# Fitting an antibody Fv to a Rieske domain

The target is a Rieske domain-containing protein from an Acidiferrobacteraceae bacterium, and the binder is an antibody Fv.

Target sequence: MTTELIHIANTTDIEPSGMFRAIINGHAYLVAHIDNEYYCTDDLCTHEDSSLYLGSLHGDCVSCTLHGSRFNLKTGEPLDEPAIEALKTYQVTQDGDKLLINPKPT

Starting Fv: VH: EVQLQESGPGLVKPSQSLSLTCTVTGYSITDFYHWNWLRQLPGNKLEWMGYIDFKGNTYYNPSLKRRISITRDTSKNQFFLQLNSVTTEDTATYYCARYRASNGQLDDYWGQGTSVTVSS VL: DIQMTQTTSSLSASLGDRVTISCRASQDIVKELNWYQQKPDGTVKLLIYYASKLQSGVPSRFSGSGSGTDYSLTISNLDQDDIATYFCQQDTVNGTTFGGGTKLEIK

This is the structural model for those sequences.
């Protein structure tokens, strides 16, 4: 059996240095367009259940709106207190203008 | 200021094709965004029909399957709806709209709507 | 696909009243929900995004709340300008789904 990939976004949903929020089966994903590549993480901040999509993307990092915690979206790693736990990340595959993810975290 | 305006015939016979034009001013349809067609059926039922994006790719509501086609003329800054094999169930007010901005740019612009009746 | 249900199709209230319009999603949409106003002349305007965030230029007497599958729009201090039909809406990668609408009349 092969892992079924999920169509999470289209490339035209996400401008360069932009973000897109997708909800699949009650789970919120964040897709970011960084340096001509696409990255996918969980959308909810691990410190608090707030949406990272509503924050600001600067370079590789997004800041959580509630506490200002930053995460690197390429790796999921938290950069600032109070966040300690990394975001789950998902491998992105591009098929033409479609962005697909493996729903098993990397 | 961004404005969208629908135009086209208000009456179409069953089994024929419905064709509408959206004329956009104040923003180029090739710069960004999804350029949408929607309709409001009797009973206040709003239905998203599909869009053409700024690169020219199309996405359609599965309920309209192979009856719908959305195209554009970038030199006139217009995009078009074609709905084939219409029935009286396609009688509605049709809207074009620009929406779906990336983070931090939540601008929605809708046309005024144009009424289309499908009747023999 | 996600179904959006507004069980109340019409609502009548008085000027100055506070009303609440409900919307239910067929699955958890994690606050991915917008509220739109459609005036009697057909014009459509975004009011609320991300379930509770007020769009620029919208009066603060409009507010949104909810999570999971259950969401609501509250309109305080009803004004004659609030005569409209109100729709909840949810976006997905595969398109957009609207609720059935709630028509508000003031009498």
């Amino acid at each position: 059996m092969t892992t079924e990939l999920i169509h999470i976004a289209n490339t035209t949903d996400i401008e360069p240095s932009g973000m897109f929020r997708a909800i699949i089966n009650g789970h919120a994903y964040l897709v970011a367009h960084i340096d001509n590549e696409y990255y996918c993480t969980d959308d909810l901040c691990t410190h608090e259940d707030s949406s990272l999509y509503l924050g600001s993307l600067h370079g590789d990092c997004v800041s959580c709106t509630l506490h200002g915690s930053r995460f690197n979206l390429k790796t999921g790693e938290p950069l600032d207190e109070p966040a300690i736990e990394a975001l789950k990340t998902y491998q992105v595959t591009q098929d033409g203008d479609k962005l697909l993810i493996n729903p098993k975290p990397t | 200021e961004v404005q969208l305006q629908e135009s086209g015939p208000g009456l179409v016979k069953p089994s024929q094709s419905l064709s509408l034009t959206c004329t956009v001013t104040g923003y180029s349809i090739t710069d960004f965004y999804h350029w949408n067609w929607l309709r409001q059926l009797p009973g206040n039922k709003l239905e998203w029909m599909g869009y053409i994006d700024f690169k020219g790719n199309t996405y359609y509501n599965p309920s309209l399957k192979r009856r719908i086609s959305i195209t554009r003329d970038t030199s006139k800054n217009q995009f078009f709806l074609q709905l084939n094999s219409v029935t009286t169930e396609d009688t509605a007010t049709y809207y074009c709209a620009r929406y779906r901005a990336s983070n931090g740019q939540l601008d929605d612009y809708w046309g005024q709507g144009t009424s289309v009746t499908v009747s023999s | 696909d996600i179904q959006m249900t507004q069980t109340t199709s019409s609502l009548s209230a008085s000027l100055g009243d506070r009303v609440t319009i409900s919307c239910r999603a067929s699955q958890d949409i994690v606050k991915e929900l917008n509220w739109y106003q459609q005036k009697p002349d057909g014009t459509v305007k975004l009011l609320i995004y991300y379930a509770s965030k007020l769009q620029s230029g919208v009066p603060s007497r409009f507010s949104g709340s909810g999570s999971g599958t259950d969401y609501s729009l509250t309109i305080s201090n009803l004004d004659q300008d609030d005569i409209a039909t109100y729709f909840c809406q949810q976006d997905t990668v595969n398109g957009t789904t609207f609720g059935g609408g709630t028509k508000l009349e003031i009498k």

Every structure and binding outcome described here comes from computational prediction rather than measurement. Binder residues carry HC (heavy chain) or LC (light chain), and unprefixed residues belong to the target. Numbering is sequential along each chain.

## The site

The site includes the H7–N10 strand, a short helix at T11–D13, the loop bearing E15, and the S17–R21 strand leading toward I23. Y53, L54, D97 and K98 complete much of the surface.

In the starting model, HC D53, HC F54 and HC K55 gather around T12. Hydrogen bonds join HC H34 to D13, HC S102 to E15 and HC N57 to D97. The light chain surrounds R21 and also reaches H7–A9. Each variant is built on and compared with the incumbent, the best design so far.

## The light-chain loops and the interface rim

After HC N103V + LC Q27A + LC V30L, the Fv is predicted to bind more loosely. HC N103 and LC Q27 are peripheral in the incumbent, whereas LC V30 lies against I23, G26 and A28, with its backbone hydrogen-bonded to R21. A longer leucine might crowd that spot, but the variant has no reliable pose to confirm this.

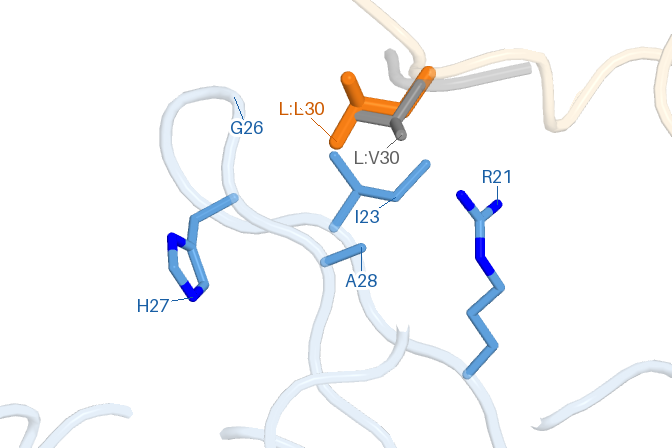
LC V30L near target R21, I23, G26 and A28, with the old side chain gray, the new one orange and target residues blue. Here and below, any dashes link polar atoms that lie close in one sampled model; a bond that most other predictions lack is treated as absent in the text.

Carrying HC N103M + LC V93Y, the Fv is expected to bind less readily. HC N103 only grazes M19, Y53 and G55, while LC V93 fits against H7, I8 and A9. Tyrosine may be too bulky for that strand, although the new placement is too uncertain to tell.

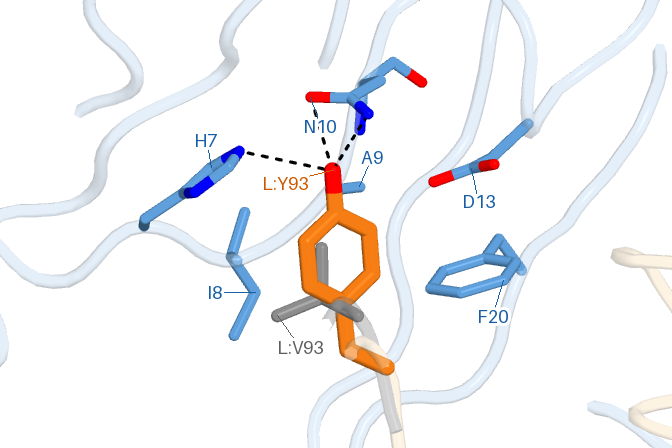
LC V93Y beside target H7, I8 and A9.

With HC F32N + LC I29W + LC V93N, predicted binding weakens. The asparagines replace nonpolar side chains resting on E15 and H7–A9, and tryptophan adds bulk where LC I29 skims R21 and I23. Lost packing is a plausible cause, but no dependable complex emerges.

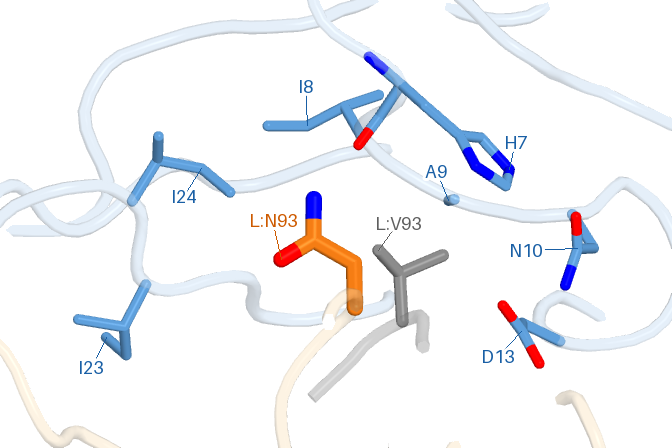
LC V93N near target H7, I8 and A9, with the variant overlaid on the earlier pose.

After HC F32L + HC Y59T + LC Y50N, the Fv is predicted to bind less tightly. Each mutation removes an aromatic ring: HC F32 covers E15, HC Y59 brushes N10, and LC Y50 spans R21, S51 and L54. Smaller residues presumably cover less surface, though their contacts remain unresolved.

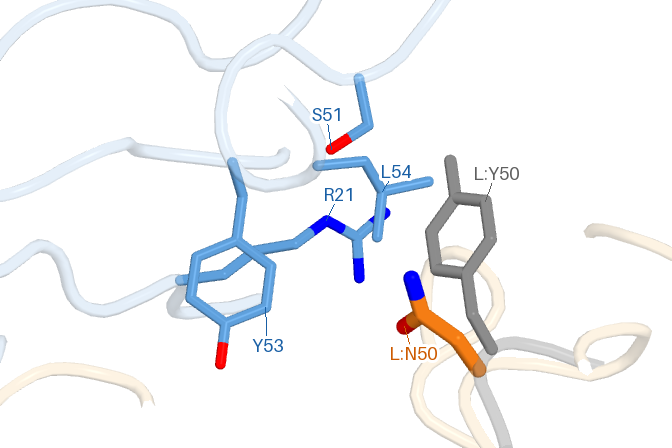
LC Y50N near target R21, S51 and L54, with the variant superimposed on the earlier pose.

## Around T12 and R21

The HC K55D + LC E32M variant is expected to bind less readily. The first mutation reverses the charge of a residue lying against T12. The second removes the carboxylate that pairs with R21. Methionine could preserve the neighboring contact with I23 but cannot form a salt bridge. Without a trustworthy pose, this explanation stays tentative.

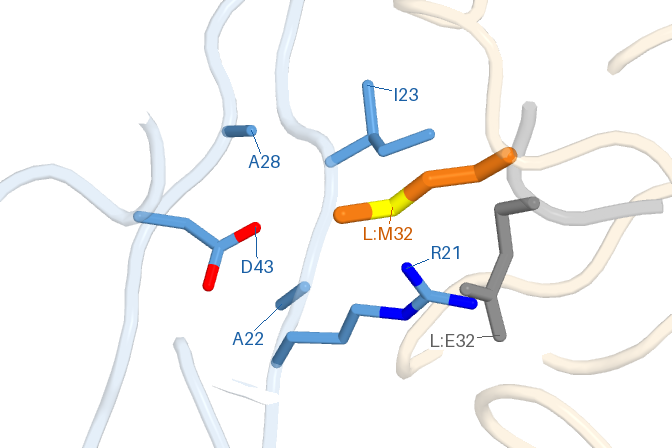
LC E32M beside target R21 and I23.

With HC D53S + LC I29V, modelled binding weakens. HC D53 both touches T12 and hydrogen-bonds to it, while LC I29 makes only glancing contacts. Both replacements are shorter and may leave gaps, but the model cannot place the variant with confidence.

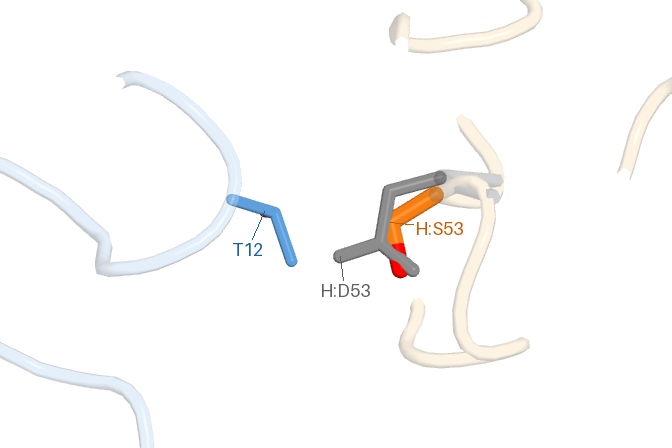
HC D53S near target T12, with the variant laid over the earlier pose.

After HC F54Q + HC R100Y + LC I29W, the Fv is expected to bind more loosely. Glutamine replaces a ring resting on T12, and tyrosine removes a positive charge near D13 and F20. Either could matter, as could the bulky tryptophan. The uncertain structure does not distinguish among them.

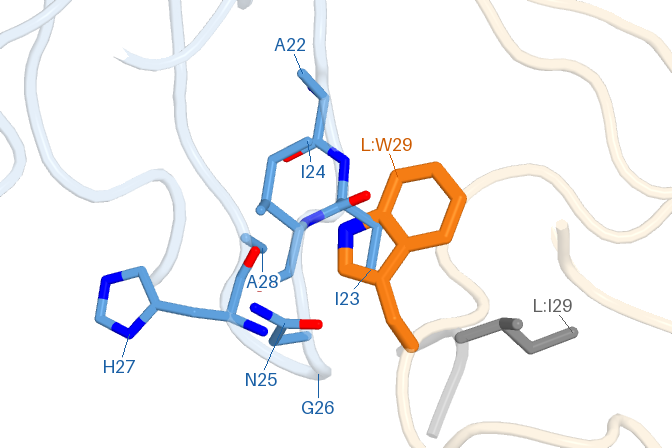
LC I29W near target A22–A28, with the variant overlaid on the earlier pose.

Given HC R100K + LC I29V + LC V93P, the Fv is predicted to engage the target less readily. The first two mutations are conservative changes at marginal contacts. Proline restricts the backbone where LC V93 meets H7–A9 and might distort that loop. No convincing pose results, and the starting design remains the incumbent.

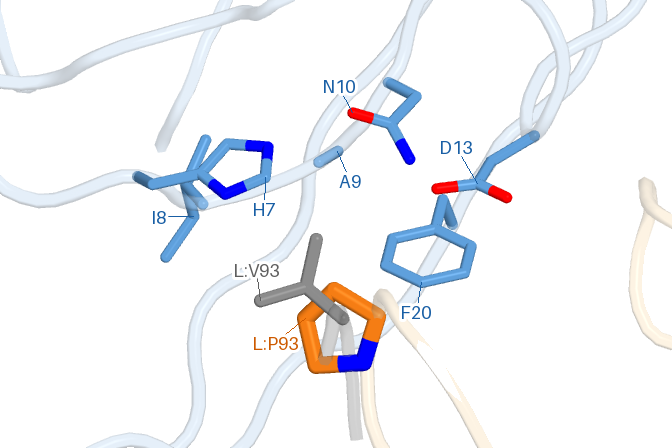
LC V93P beside target H7, I8 and A9.

## The heavy chain along N10–P16

With HC F32W + HC Y59W + HC A101P, predicted binding improves. Where HC F32 reaches only E15, tryptophan spreads across T12, I14, E15 and P16. HC W59 turns a faint touch on N10 into packing against H7, N10 and K98. HC P101 rests on D13, whereas the alanine only grazed Y53.

Broad indole rings can cover the aliphatic parts of polar side chains, which probably suits this surface. The individual contributions cannot be separated, and all three mutations enter the incumbent.

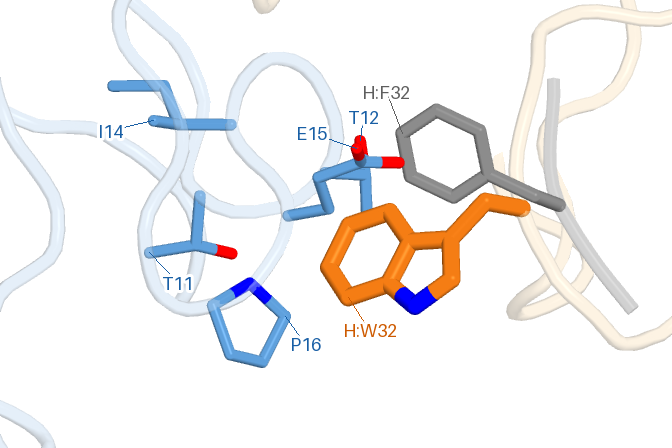
HC F32W against target T12, I14, E15 and P16.

After HC D53T + LC K53I, the Fv is predicted to bind tighter. HC T53 stays against T12 but gives up the aspartate's hydrogen bond. HC H34 trades its bond to D13 for one to the T12 backbone, and HC G104 loses a backbone bond to Y53. LC I53, like the lysine, only brushes L54.

These contacts do not clearly explain the gain, though removing an acid near D13 and E15 may help. Both mutations are carried forward.

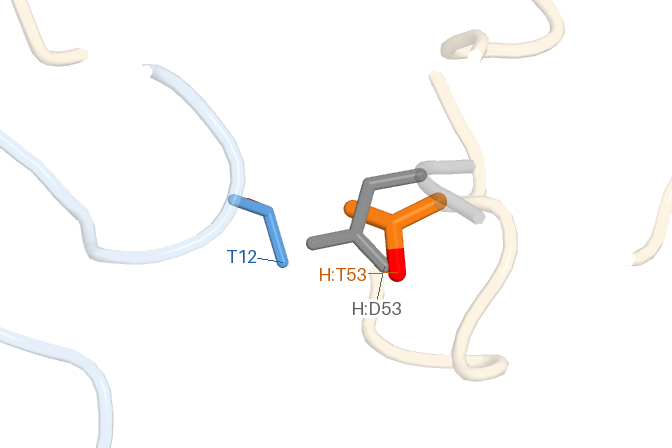
HC D53T beside target T12.

Bearing HC T53Y + HC R100H + HC S102K, the Fv is expected to bind less readily. In the incumbent, HC R100 forms a salt bridge with E15, which histidine exchanges for simple contact with D13. HC K102 shifts from E15 to F20 while keeping the backbone bond to Y53.

HC Y53 still meets T12, but HC F54 and HC K55 lose it, and HC W59 leaves H7. New hydrogen bonds from HC W32 to E15 and HC Y51 to T12 apparently fail to compensate.

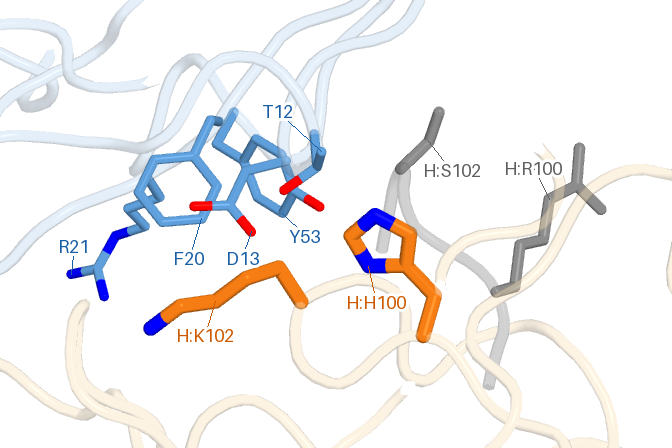
HC S102K + HC R100H among target D13, F20 and Y53, with the old binder superimposed on the new pose.

## CDR-H3 and the neighboring loops

With HC P101K + LC Y50F, computed binding improves. Proline's contact with D13 gives way to a lysine that lies along F20 and hydrogen-bonds to the R21 backbone. HC N103 gains a bond to the M19 backbone, and the HC G104 backbone now bonds with Y53.

LC F50 retains the contacts with R21, S51 and L54, so the hydroxyl seems dispensable, while LC V30 loses touch with A28. A better-seated CDR-H3 is a plausible explanation, although neither mutation is tested alone. Both join the incumbent.

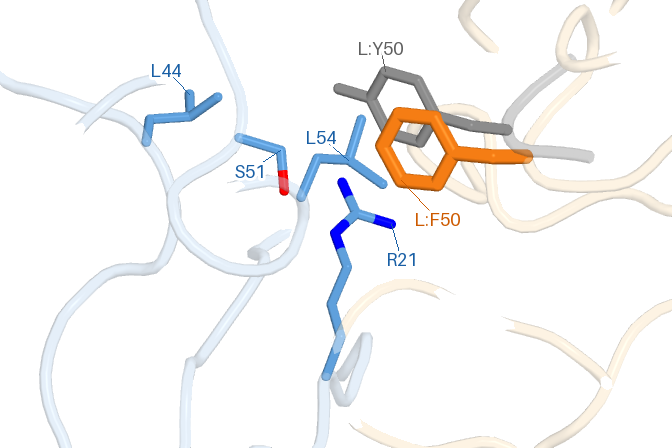
LC Y50F against target R21, S51 and L54.

After HC Y51S + HC T53S + LC I29V, the Fv is expected to bind far more loosely. All three side chains shrink. HC T53 loses a methyl group beside T12, while HC Y51 and LC I29, which scarcely reach the target, may support their own loops. No credible pose is available to check this.

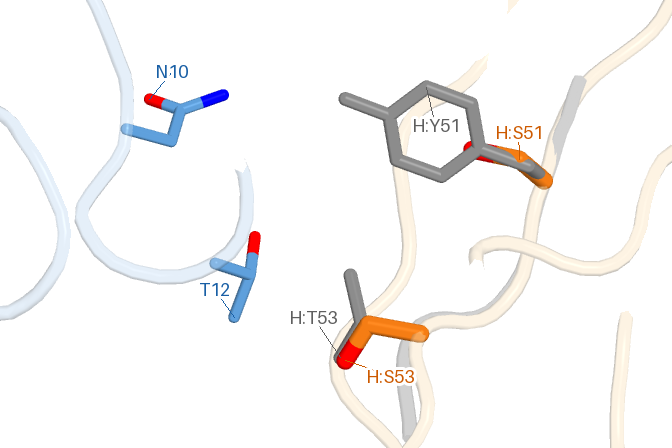
HC T53S + HC Y51S near target N10 and T12, with the variant laid over the earlier pose.

The HC T53S + HC K55H + LC V30F variant is predicted to bind much less readily. The mutated positions keep their partners: T12 for the heavy-chain pair, and R21, I23 and G26 for LC F30. LC V93 even gains contact with A22.

The losses lie elsewhere. HC K101 releases F20 and the R21 backbone, and HC G104 loses its backbone-to-backbone bond with Y53. The mutations may shift the Fv enough to unseat CDR-H3.

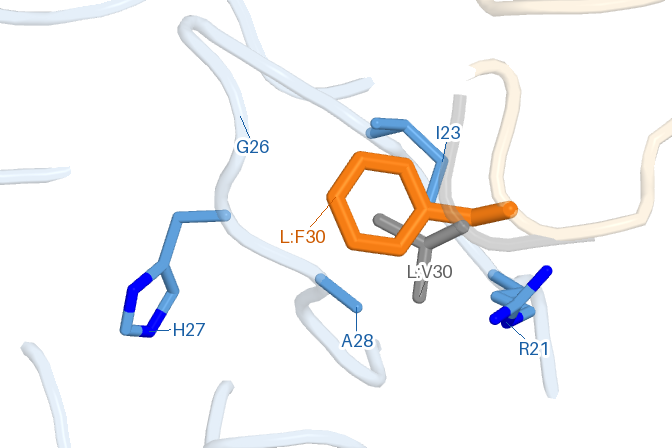
LC V30F near target R21, I23 and G26.

With HC S102T + HC N103H, predicted binding weakens. Threonine loses the backbone bond to Y53 and only skims its surroundings. Histidine stays against G18 but lacks the asparagine's hydrogen bonds to the M19 backbone. A branched side chain and a ring may fit poorly where the loop runs so close to the target.

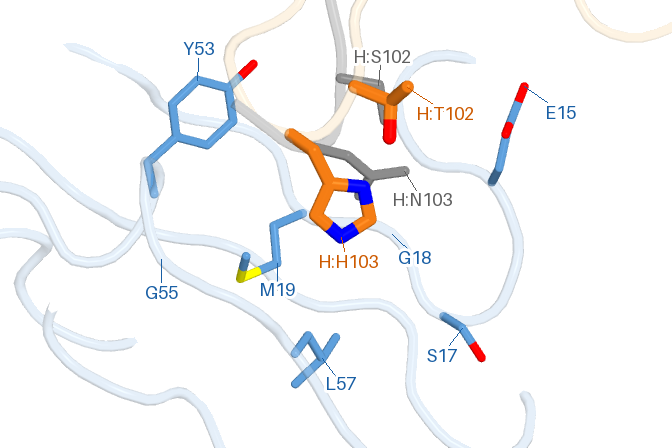
HC N103H + HC S102T near target G18, M19 and Y53.

After HC S102D + LC I29L, the Fv is predicted to bind far more loosely. HC D102 keeps the backbone bond to Y53 but places a negative charge close to E15. HC K101 loses F20, and HC G104 loses its backbone-to-backbone bond with Y53. Since LC L29 remains as peripheral as the isoleucine, charge repulsion is the likelier cause.

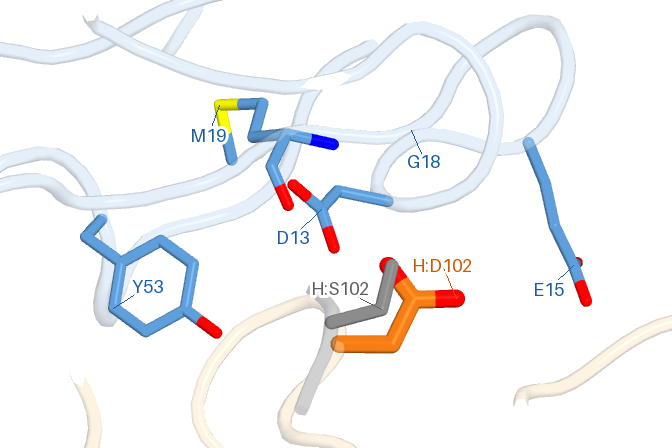
HC S102D near target D13, E15 and Y53.

## The assembled interface

The best design overall is the incumbent formed by HC P101K + LC Y50F. Relative to the start, it carries HC F32W + HC D53T + HC Y59W + HC A101K + LC Y50F + LC K53I. It is predicted to bind far better than the starting Fv, with moderate confidence in the modelled interface.

Final Fv: VH: EVQLQESGPGLVKPSQSLSLTCTVTGYSITDWYHWNWLRQLPGNKLEWMGYITFKGNTWYNPSLKRRISITRDTSKNQFFLQLNSVTTEDTATYYCARYRKSNGQLDDYWGQGTSVTVSS VL: DIQMTQTTSSLSASLGDRVTISCRASQDIVKELNWYQQKPDGTVKLLIYFASILQSGVPSRFSGSGSGTDYSLTISNLDQDDIATYFCQQDTVNGTTFGGGTKLEIK

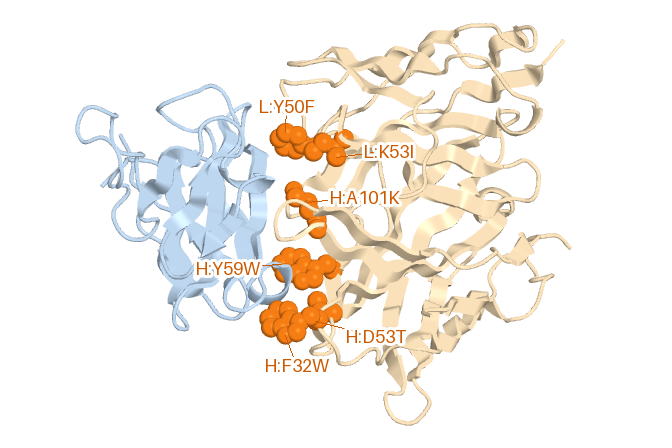
The final complex, with the target pale blue, the binder pale orange and side chains that differ from the start shown as orange spheres.

## What this target wants from a binder

The predictions favor broad aromatic cover along the heavy-chain side, with HC W32 over T12 and I14–P16, and HC W59 over H7, N10 and K98. T12 is a hub, hydrogen-bonded by HC H34 and enclosed by HC T53, HC F54 and HC K55. Nearby, HC N57 bonds to D97.

In CDR-H3, they favor HC R100 paired with E15 and the long HC K101 reaching F20 and the R21 backbone. The compact HC S102, HC N103 and HC G104 supply backbone bonding to M19 and Y53.

On the light chain, they favor an acid at LC 32 opposite R21, an aromatic ring at LC 50 spanning R21, S51 and L54, and small hydrophobic valines at LC 30 and LC 93.

They disfavor an acid beside E15, bulkier residues at HC 102–103, serine at HC 53, replacement of LC I29, and loss of the contacting aromatic rings. Because every variant combines mutations, these preferences are inferences about each position, best supported where the modelled contacts change along with the outcome.